# Fitting a minibinder to the sulfurtransferase SufU

An exposed protein surface that mixes charged and greasy side chains poses an awkward chemical problem. A binder has to cover the greasy parts without stranding charges that were comfortable in water. Our target, the zinc-dependent sulfurtransferase SufU, offers such a surface, much of it helical.

Target sequence: MDDLYRELILDHYQHPHHHGEIPEADITYEDSNPLCGDKIRFDIKVKNGIVEDVRFNGKGCAISQASASMLSDELVGKSLDEIKKLDKQFILDMLGIPLGPTRIKCALLPLKVVKAGAYGITTWPDEEDED

Starting binder, 77 residues: SMRRRIYENYARRLASHKFLKTERLKEIAKRHLRKWIKESKDDPVATNAFKRFLSLIERGELTDARIIEVLEDFRRN

Structure prediction before any mutation:
Amino acid sequence: MDDLYRELILDHYQHPHHHGEIPEADITYEDSNPLCGDKIRFDIKVKNGIVEDVRFNGKGCAISQASASMLSDELVGKSLDEIKKLDKQFILDMLGIPLGPTRIKCALLPLKVVKAGAYGITTWPDEEDED
Amino acid sequence: SMRRRIYENYARRLASHKFLKTERLKEIAKRHLRKWIKESKDDPVATNAFKRFLSLIERGELTDARIIEVLEDFRRN
């Protein structure tokens, strides 16, 4: 039933989109998930309030890496205000498969990094409250 | 009936076509659509809808408006 989405996730893991660095990025932020050891860094170049380029790197499970790869595709061309509106449900819909409690933070780590880098919001997206 | 609801659910999830940005991802989606066409041969409405999705992907014409058109055919029978 979810074979399509699982195959798409595996492809993003094996062939990540926007993988790398931006040496003169406007936003650079890195964070980790202490529960599973995943580590994600985002570099973002912004022009006139619009994301012009995005790169990510790090290490982790297929879910966190695919989430970062898919999120990178979605960020290019968005305004910073649009990025602020992205939430947990957007990430879950993007991945398209059900995730258990042990995988949910793997999926959300890339969005957490992006929001922290862009707005200083350091809480996990599934909490959506203060830390 | 039950099978049709399963096929409609697959089509609805395919409507999130943002993940089809590369040729590799399009080939993955086309492979699954070909499988669903074979599995839905007893439901001509579902089969036709999947064939339309496959054609739109092959032609590079998959848009939100076209997806809505195909999903309306599922709703009509």

The structures and outcomes here come from a structure prediction model, so any effect on binding is presumably a reasonable guess and has not been measured. The starting binder has no reliable placement on SufU. Each new design is made from the working design, the best one so far, and compared with it.

1. Q: What happens on changing the binder's arginine 24 to alanine, in its second helix?

A: The design ranks worse. Alanine gives up a long, positively charged side chain for a methyl group, which may be a poor trade beside an acidic surface. Neither version is placed reliably, so no particular contact can be blamed. Arg24 stays.

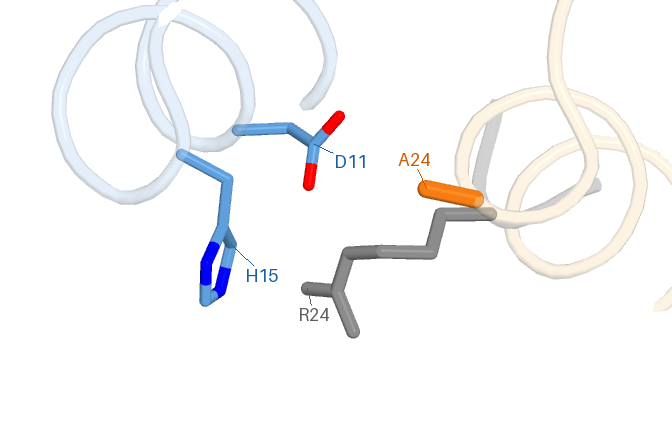
Arginine 24 to alanine with target Asp11 and His15, showing the old side chain in gray, the new one in orange and target residues in blue. Throughout, dashed lines are the polar contacts of just the one model drawn; the description keeps to bonds found in a majority of the models.

2. Q: How does changing threonine 22 to histidine, in a binder loop, turn out?

A: The ranking is about the same. A small hydroxyl-bearing side chain becomes a larger polar ring, and the binder's position remains uncertain. The change is not kept.

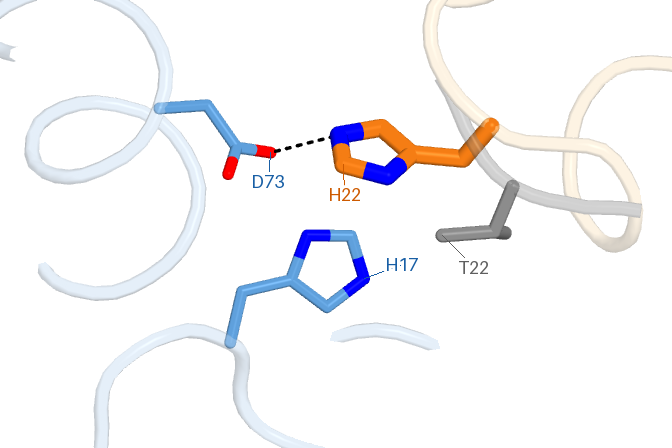
Threonine 22 to histidine, with target His17 and Asp73.

3. Q: What about leucine 14 to alanine together with phenylalanine 19 to methionine?

A: This pair ranks worse. Both changes trim hydrophobic bulk from the binder's first helix, and methionine adds flexibility. With no dependable pose and the changes made together, we cannot say which is responsible. Both are dropped.

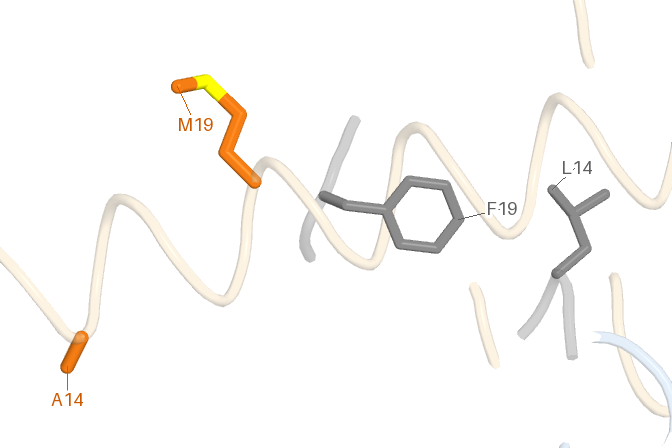
Leucine 14 to alanine and phenylalanine 19 to methionine, with the old binder overlaid on the new pose and no target residue near enough to draw.

4. Q: How does the binder fare with arginine 24 to leucine?

A: It ranks worse, and Arg24 remains. Leucine suits a helix and is larger than alanine, but its side chain has no charge and cannot form hydrogen bonds. The pose is still unsettled, so it is only an inference that this position needs more than bulk.

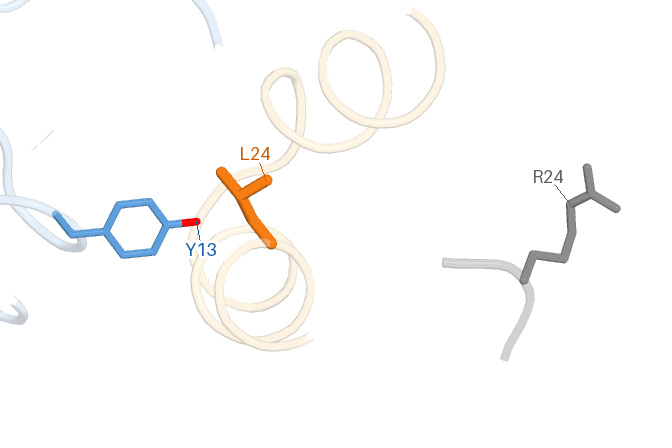
Arginine 24 to leucine with target Tyr13, the old binder overlaid on the new pose.

5. Q: And if arginine 24 to leucine is combined with isoleucine 28 to phenylalanine?

A: The combination also ranks worse than the working design and is set aside. It makes neighbouring turns of the second helix greasier without yielding a trustworthy placement. Leu24 already fares poorly alone, so this says little about Phe28 itself.

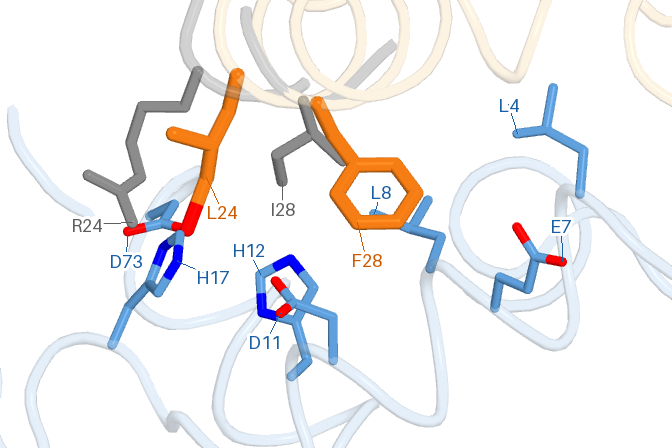
Arginine 24 to leucine and isoleucine 28 to phenylalanine near target Leu4, Glu7, Leu8 and Asp11, the old binder overlaid on the new pose.

6. Q: What comes of changing arginine 24 to histidine?

A: Again the result ranks worse. Histidine can form hydrogen bonds, but it is shorter than arginine and mostly uncharged at neutral pH. No firm pose emerges to explain this, though the substitutions so far are consistent with a need for reach and positive charge. Arg24 is retained.

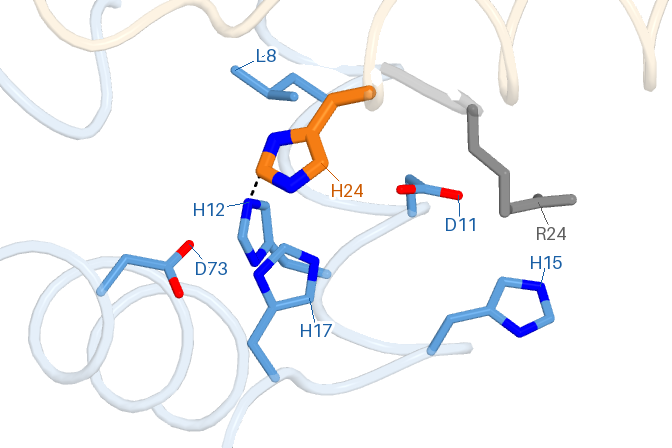
Arginine 24 to histidine, with target residues including Asp11, His12 and His15.

7. Q: Further along the second helix, what does histidine 32 to asparagine do?

A: It ranks worse than the working design. Asparagine keeps some hydrogen-bonding ability, but it lacks the flat ring and is less comfortable in a helix. Either could matter, and the uncertain pose cannot decide between them. His32 stays.

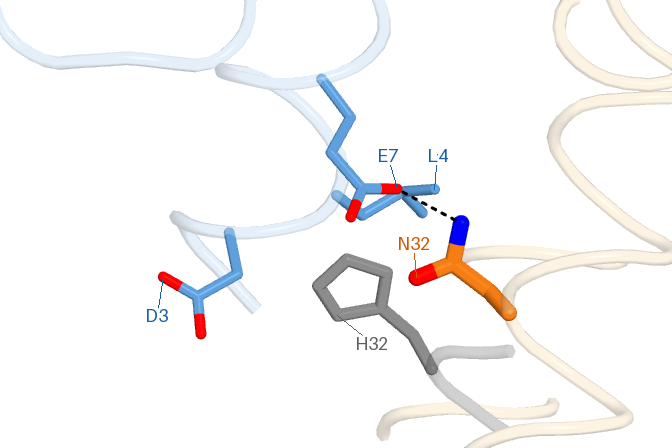
Histidine 32 to asparagine, with target Asp3, Leu4 and Glu7.

8. Q: What is the effect of histidine 32 to isoleucine?

A: This design ranks worse too, and the binder is still not placed convincingly. Neither a small polar amide nor a branched hydrocarbon stands in for histidine, which suggests that having a ring and polarity together is useful. The starting sequence remains the working design.

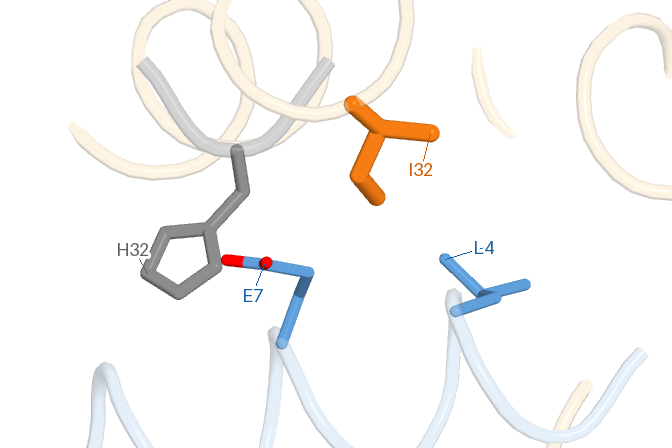
Histidine 32 to isoleucine with target Leu4 and Glu7, the old binder overlaid on the new pose.

9. Q: What happens with phenylalanine 19 to leucine, at the end of the first helix?

A: The design ranks better. The binder now has a credible pose, in which its Leu19 rests against the target's Leu8. A compact, branched side chain may fit here more easily than a broad ring. Methionine was tried only alongside another change, so it offers no clean comparison. Leu19 enters the working design.

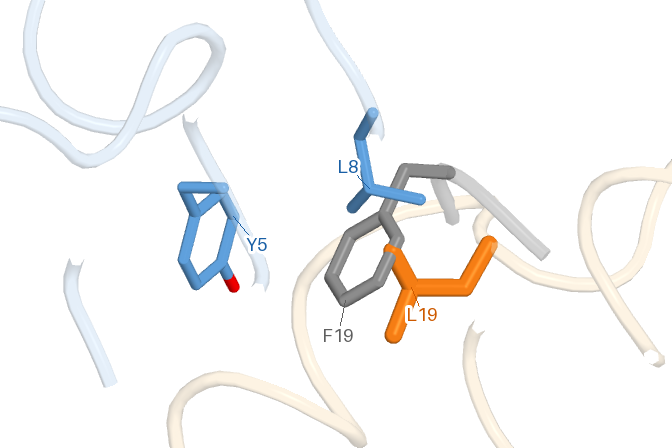
Phenylalanine 19 to leucine, with target Tyr5 and Leu8.

10. Q: How does leucine 25 to arginine, in the second helix, compare?

A: It ranks far worse. The binder's Leu25 lies against the target's Asp11, and with arginine there the reliable pose disappears. A nearby acid might seem to invite a positive charge, but this position probably needs a compact hydrophobic shape that arginine cannot supply. Leu25 is kept.

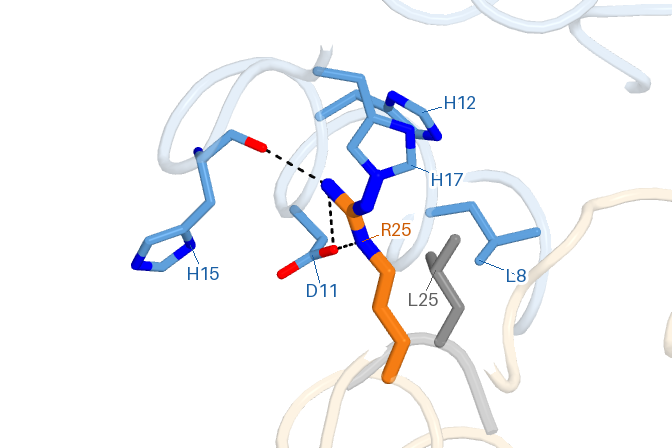
Leucine 25 to arginine, with target residues including Leu8, Asp11 and His12.

11. Q: What follows from changing arginine 24 to glutamate?

A: The result ranks far worse. In the working design, Arg24 lies against the target's Asp11 and His15, forming a salt bridge with the former and a hydrogen bond to the latter. With glutamate, the binder has no dependable placement. Repulsion from Asp11 is a likely contributor, and losing the salt bridge could also account for alanine, leucine and histidine here. Arg24 stays.

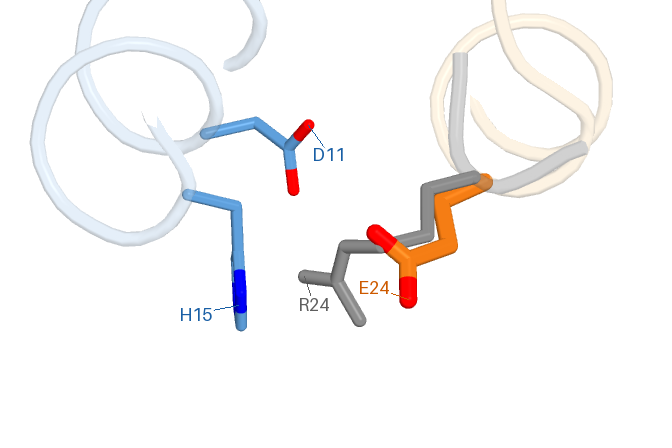
Arginine 24 to glutamate with target Asp11 and His15, the variant overlaid on the earlier design's pose.

12. Q: What do alanine 11 to proline and arginine 13 to leucine do together in the first helix?

A: The pair ranks better, and the pose shifts. Binder position 11 makes no lasting contact with the target in either form. Arg13 had rested against the target's Tyr5, with a backbone hydrogen bond to that residue and a hydrogen bond to the backbone of Gly96. Its replacement, Leu13, meets the target's Met1 instead.

The binder's Arg12 takes over those hydrogen bonds and adds a salt bridge to the target's Asp2. Meanwhile, binder Tyr10 leaves target Met1, binder His17 leaves target Met94, and binder Lys18 loses its hydrogen bond to the backbone of target Asp73. Proline may reshape the helix, or leucine may make way for Arg12, but neither change is tested alone. Both are carried forward.

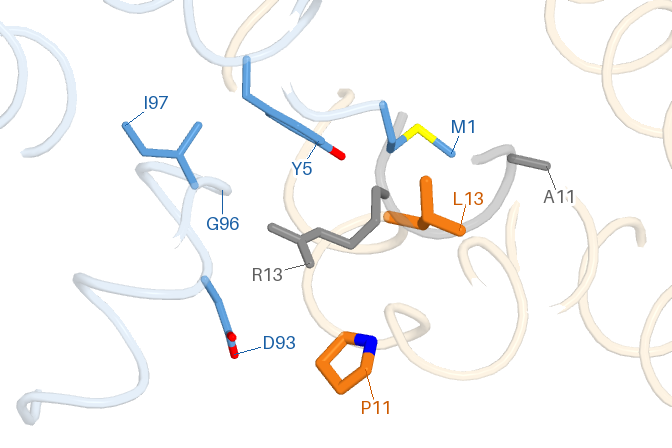
Alanine 11 to proline and arginine 13 to leucine, with target residues including Met1, Tyr5 and Gly96.

13. Q: Where does lysine 18 to tyrosine, also in the first helix, leave the design?

A: It ranks worse. Lys18 only grazes the target's Glu74, and tyrosine finds no consistent partner. The binder's Leu13 and Ser16 also slip away from the target's Met1 and Tyr5, respectively. Losing a positive charge near an acid, or adding a bulky ring, may disturb how the helix sits. Lys18 remains.

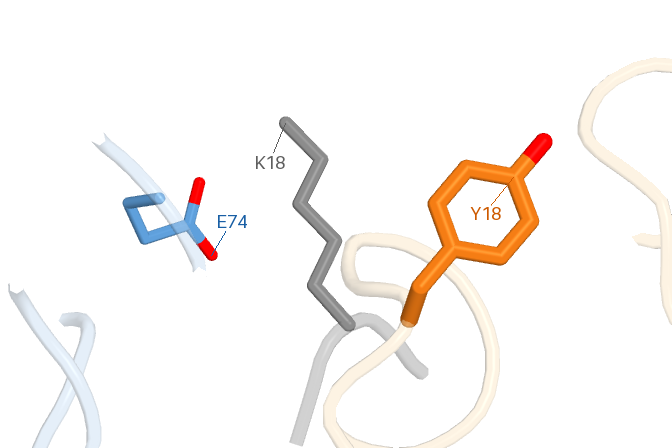
Lysine 18 to tyrosine, with target Glu74.

14. Q: Near the start of the binder, what is the result of arginine 5 to asparagine?

A: The design ranks worse. Arg5 has no persistent contact with the target, while Asn5 just brushes its Met1. Yet the binder's Leu13 and Trp36 both lose touch with Met1, and Arg12 loses its hydrogen bond to the backbone of target Gly96. The effect looks indirect, perhaps because asparagine supports the first helix less well. Arg5 is kept.

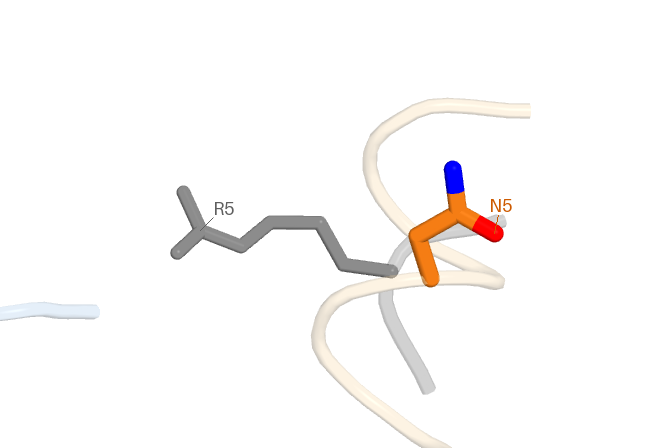
Arginine 5 to asparagine, with the old binder overlaid on the new pose and no target residue near enough to draw.

15. Q: How does arginine 12 to valine, in the same helix, fare?

A: It ranks worse, and the binder shifts. Arg12 had linked the target's Asp2, Tyr5 and Gly96, whereas short, uncharged valine holds on to none of them. The binder's Ser16, Leu19 and Trp36 also come away from the target's Tyr5, Leu8 and Met1, respectively. These wider losses suggest that Arg12 anchors the pose, and it stays.

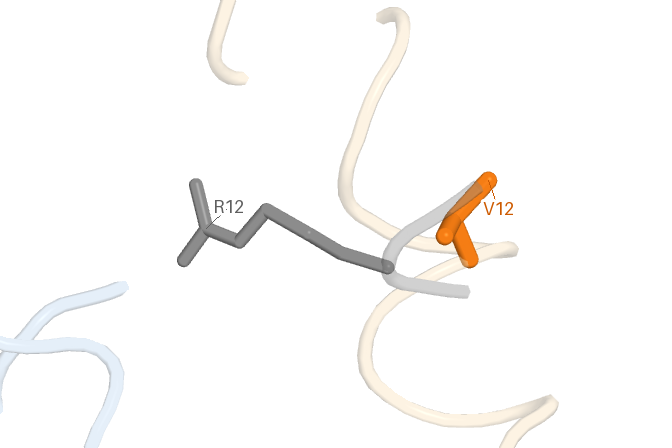
Arginine 12 to valine, with the old binder overlaid on the new pose and no target residue near enough to draw.

16. Q: What happens on changing asparagine 9 to glutamate, in the first helix?

A: This design ranks far better. Asn9 had no regular partner on the target, but Glu9 settles against its Met1, and the binder's Ser16 gains a backbone hydrogen bond to target Tyr5. These modest additions do not fully explain so large a gain. Glutamate favors helices more than asparagine does and might pair with the binder's nearby arginines, steadying this stretch. The change is kept.

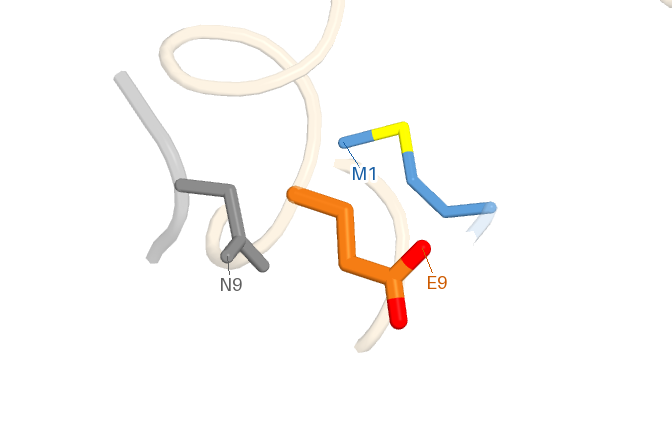
Asparagine 9 to glutamate with target Met1, the old binder overlaid on the new pose.

That last design is the best overall. It ranks far better than the start, and its interface is predicted with confidence. It carries asparagine 9 to glutamate, alanine 11 to proline, arginine 13 to leucine and phenylalanine 19 to leucine.

Final binder: SMRRRIYEEYPRLLASHKLLKTERLKEIAKRHLRKWIKESKDDPVATNAFKRFLSLIERGELTDARIIEVLEDFRRN

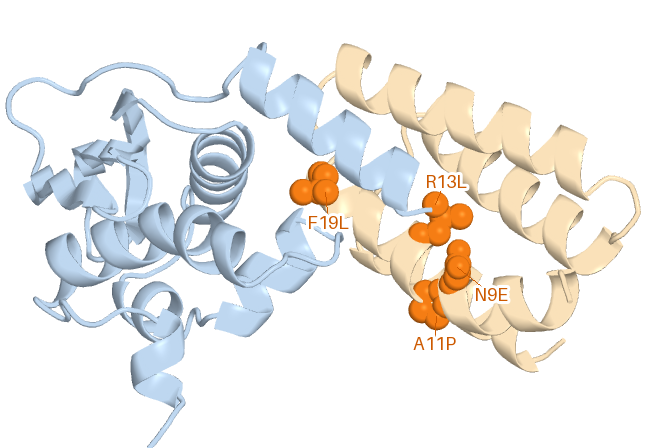
The whole final complex, with the target in pale blue, the binder in pale orange and side chains that differ from the start as orange spheres.

So what does SufU want from a binder? The predictions favor hydrophobic cover centred on the target's Leu8, supplied by the binder's Leu19, Leu20, Leu25 and Ile28. Leu19 also reaches target Tyr5 and Met70. Nearby, the binder's Glu9, Leu13 and Trp36 gather around target Met1, while its Ser16 lies against target Tyr5.

Around that greasy patch, the predictions favor long, positive side chains facing the target's acids: Arg12 with Asp2, Arg24 with Asp11, and Arg31 with Glu7. The binder's His32 adds a polar ring that lies against target Asp3 and Leu4 and hydrogen-bonds to Glu7. Positions 20, 31 and 36 are among those never varied, so their roles rest on the modelled structure alone.

The predictions argue against a neutral or acidic residue at binder position 24, valine at 12, arginine at 25, tyrosine at 18, and asparagine or isoleucine at 32. They also disfavor asparagine at 5 and 9 in the first helix. Above all, they favor keeping Arg24 beside Leu25, with the charge at one position and the compact hydrophobic side chain at the next.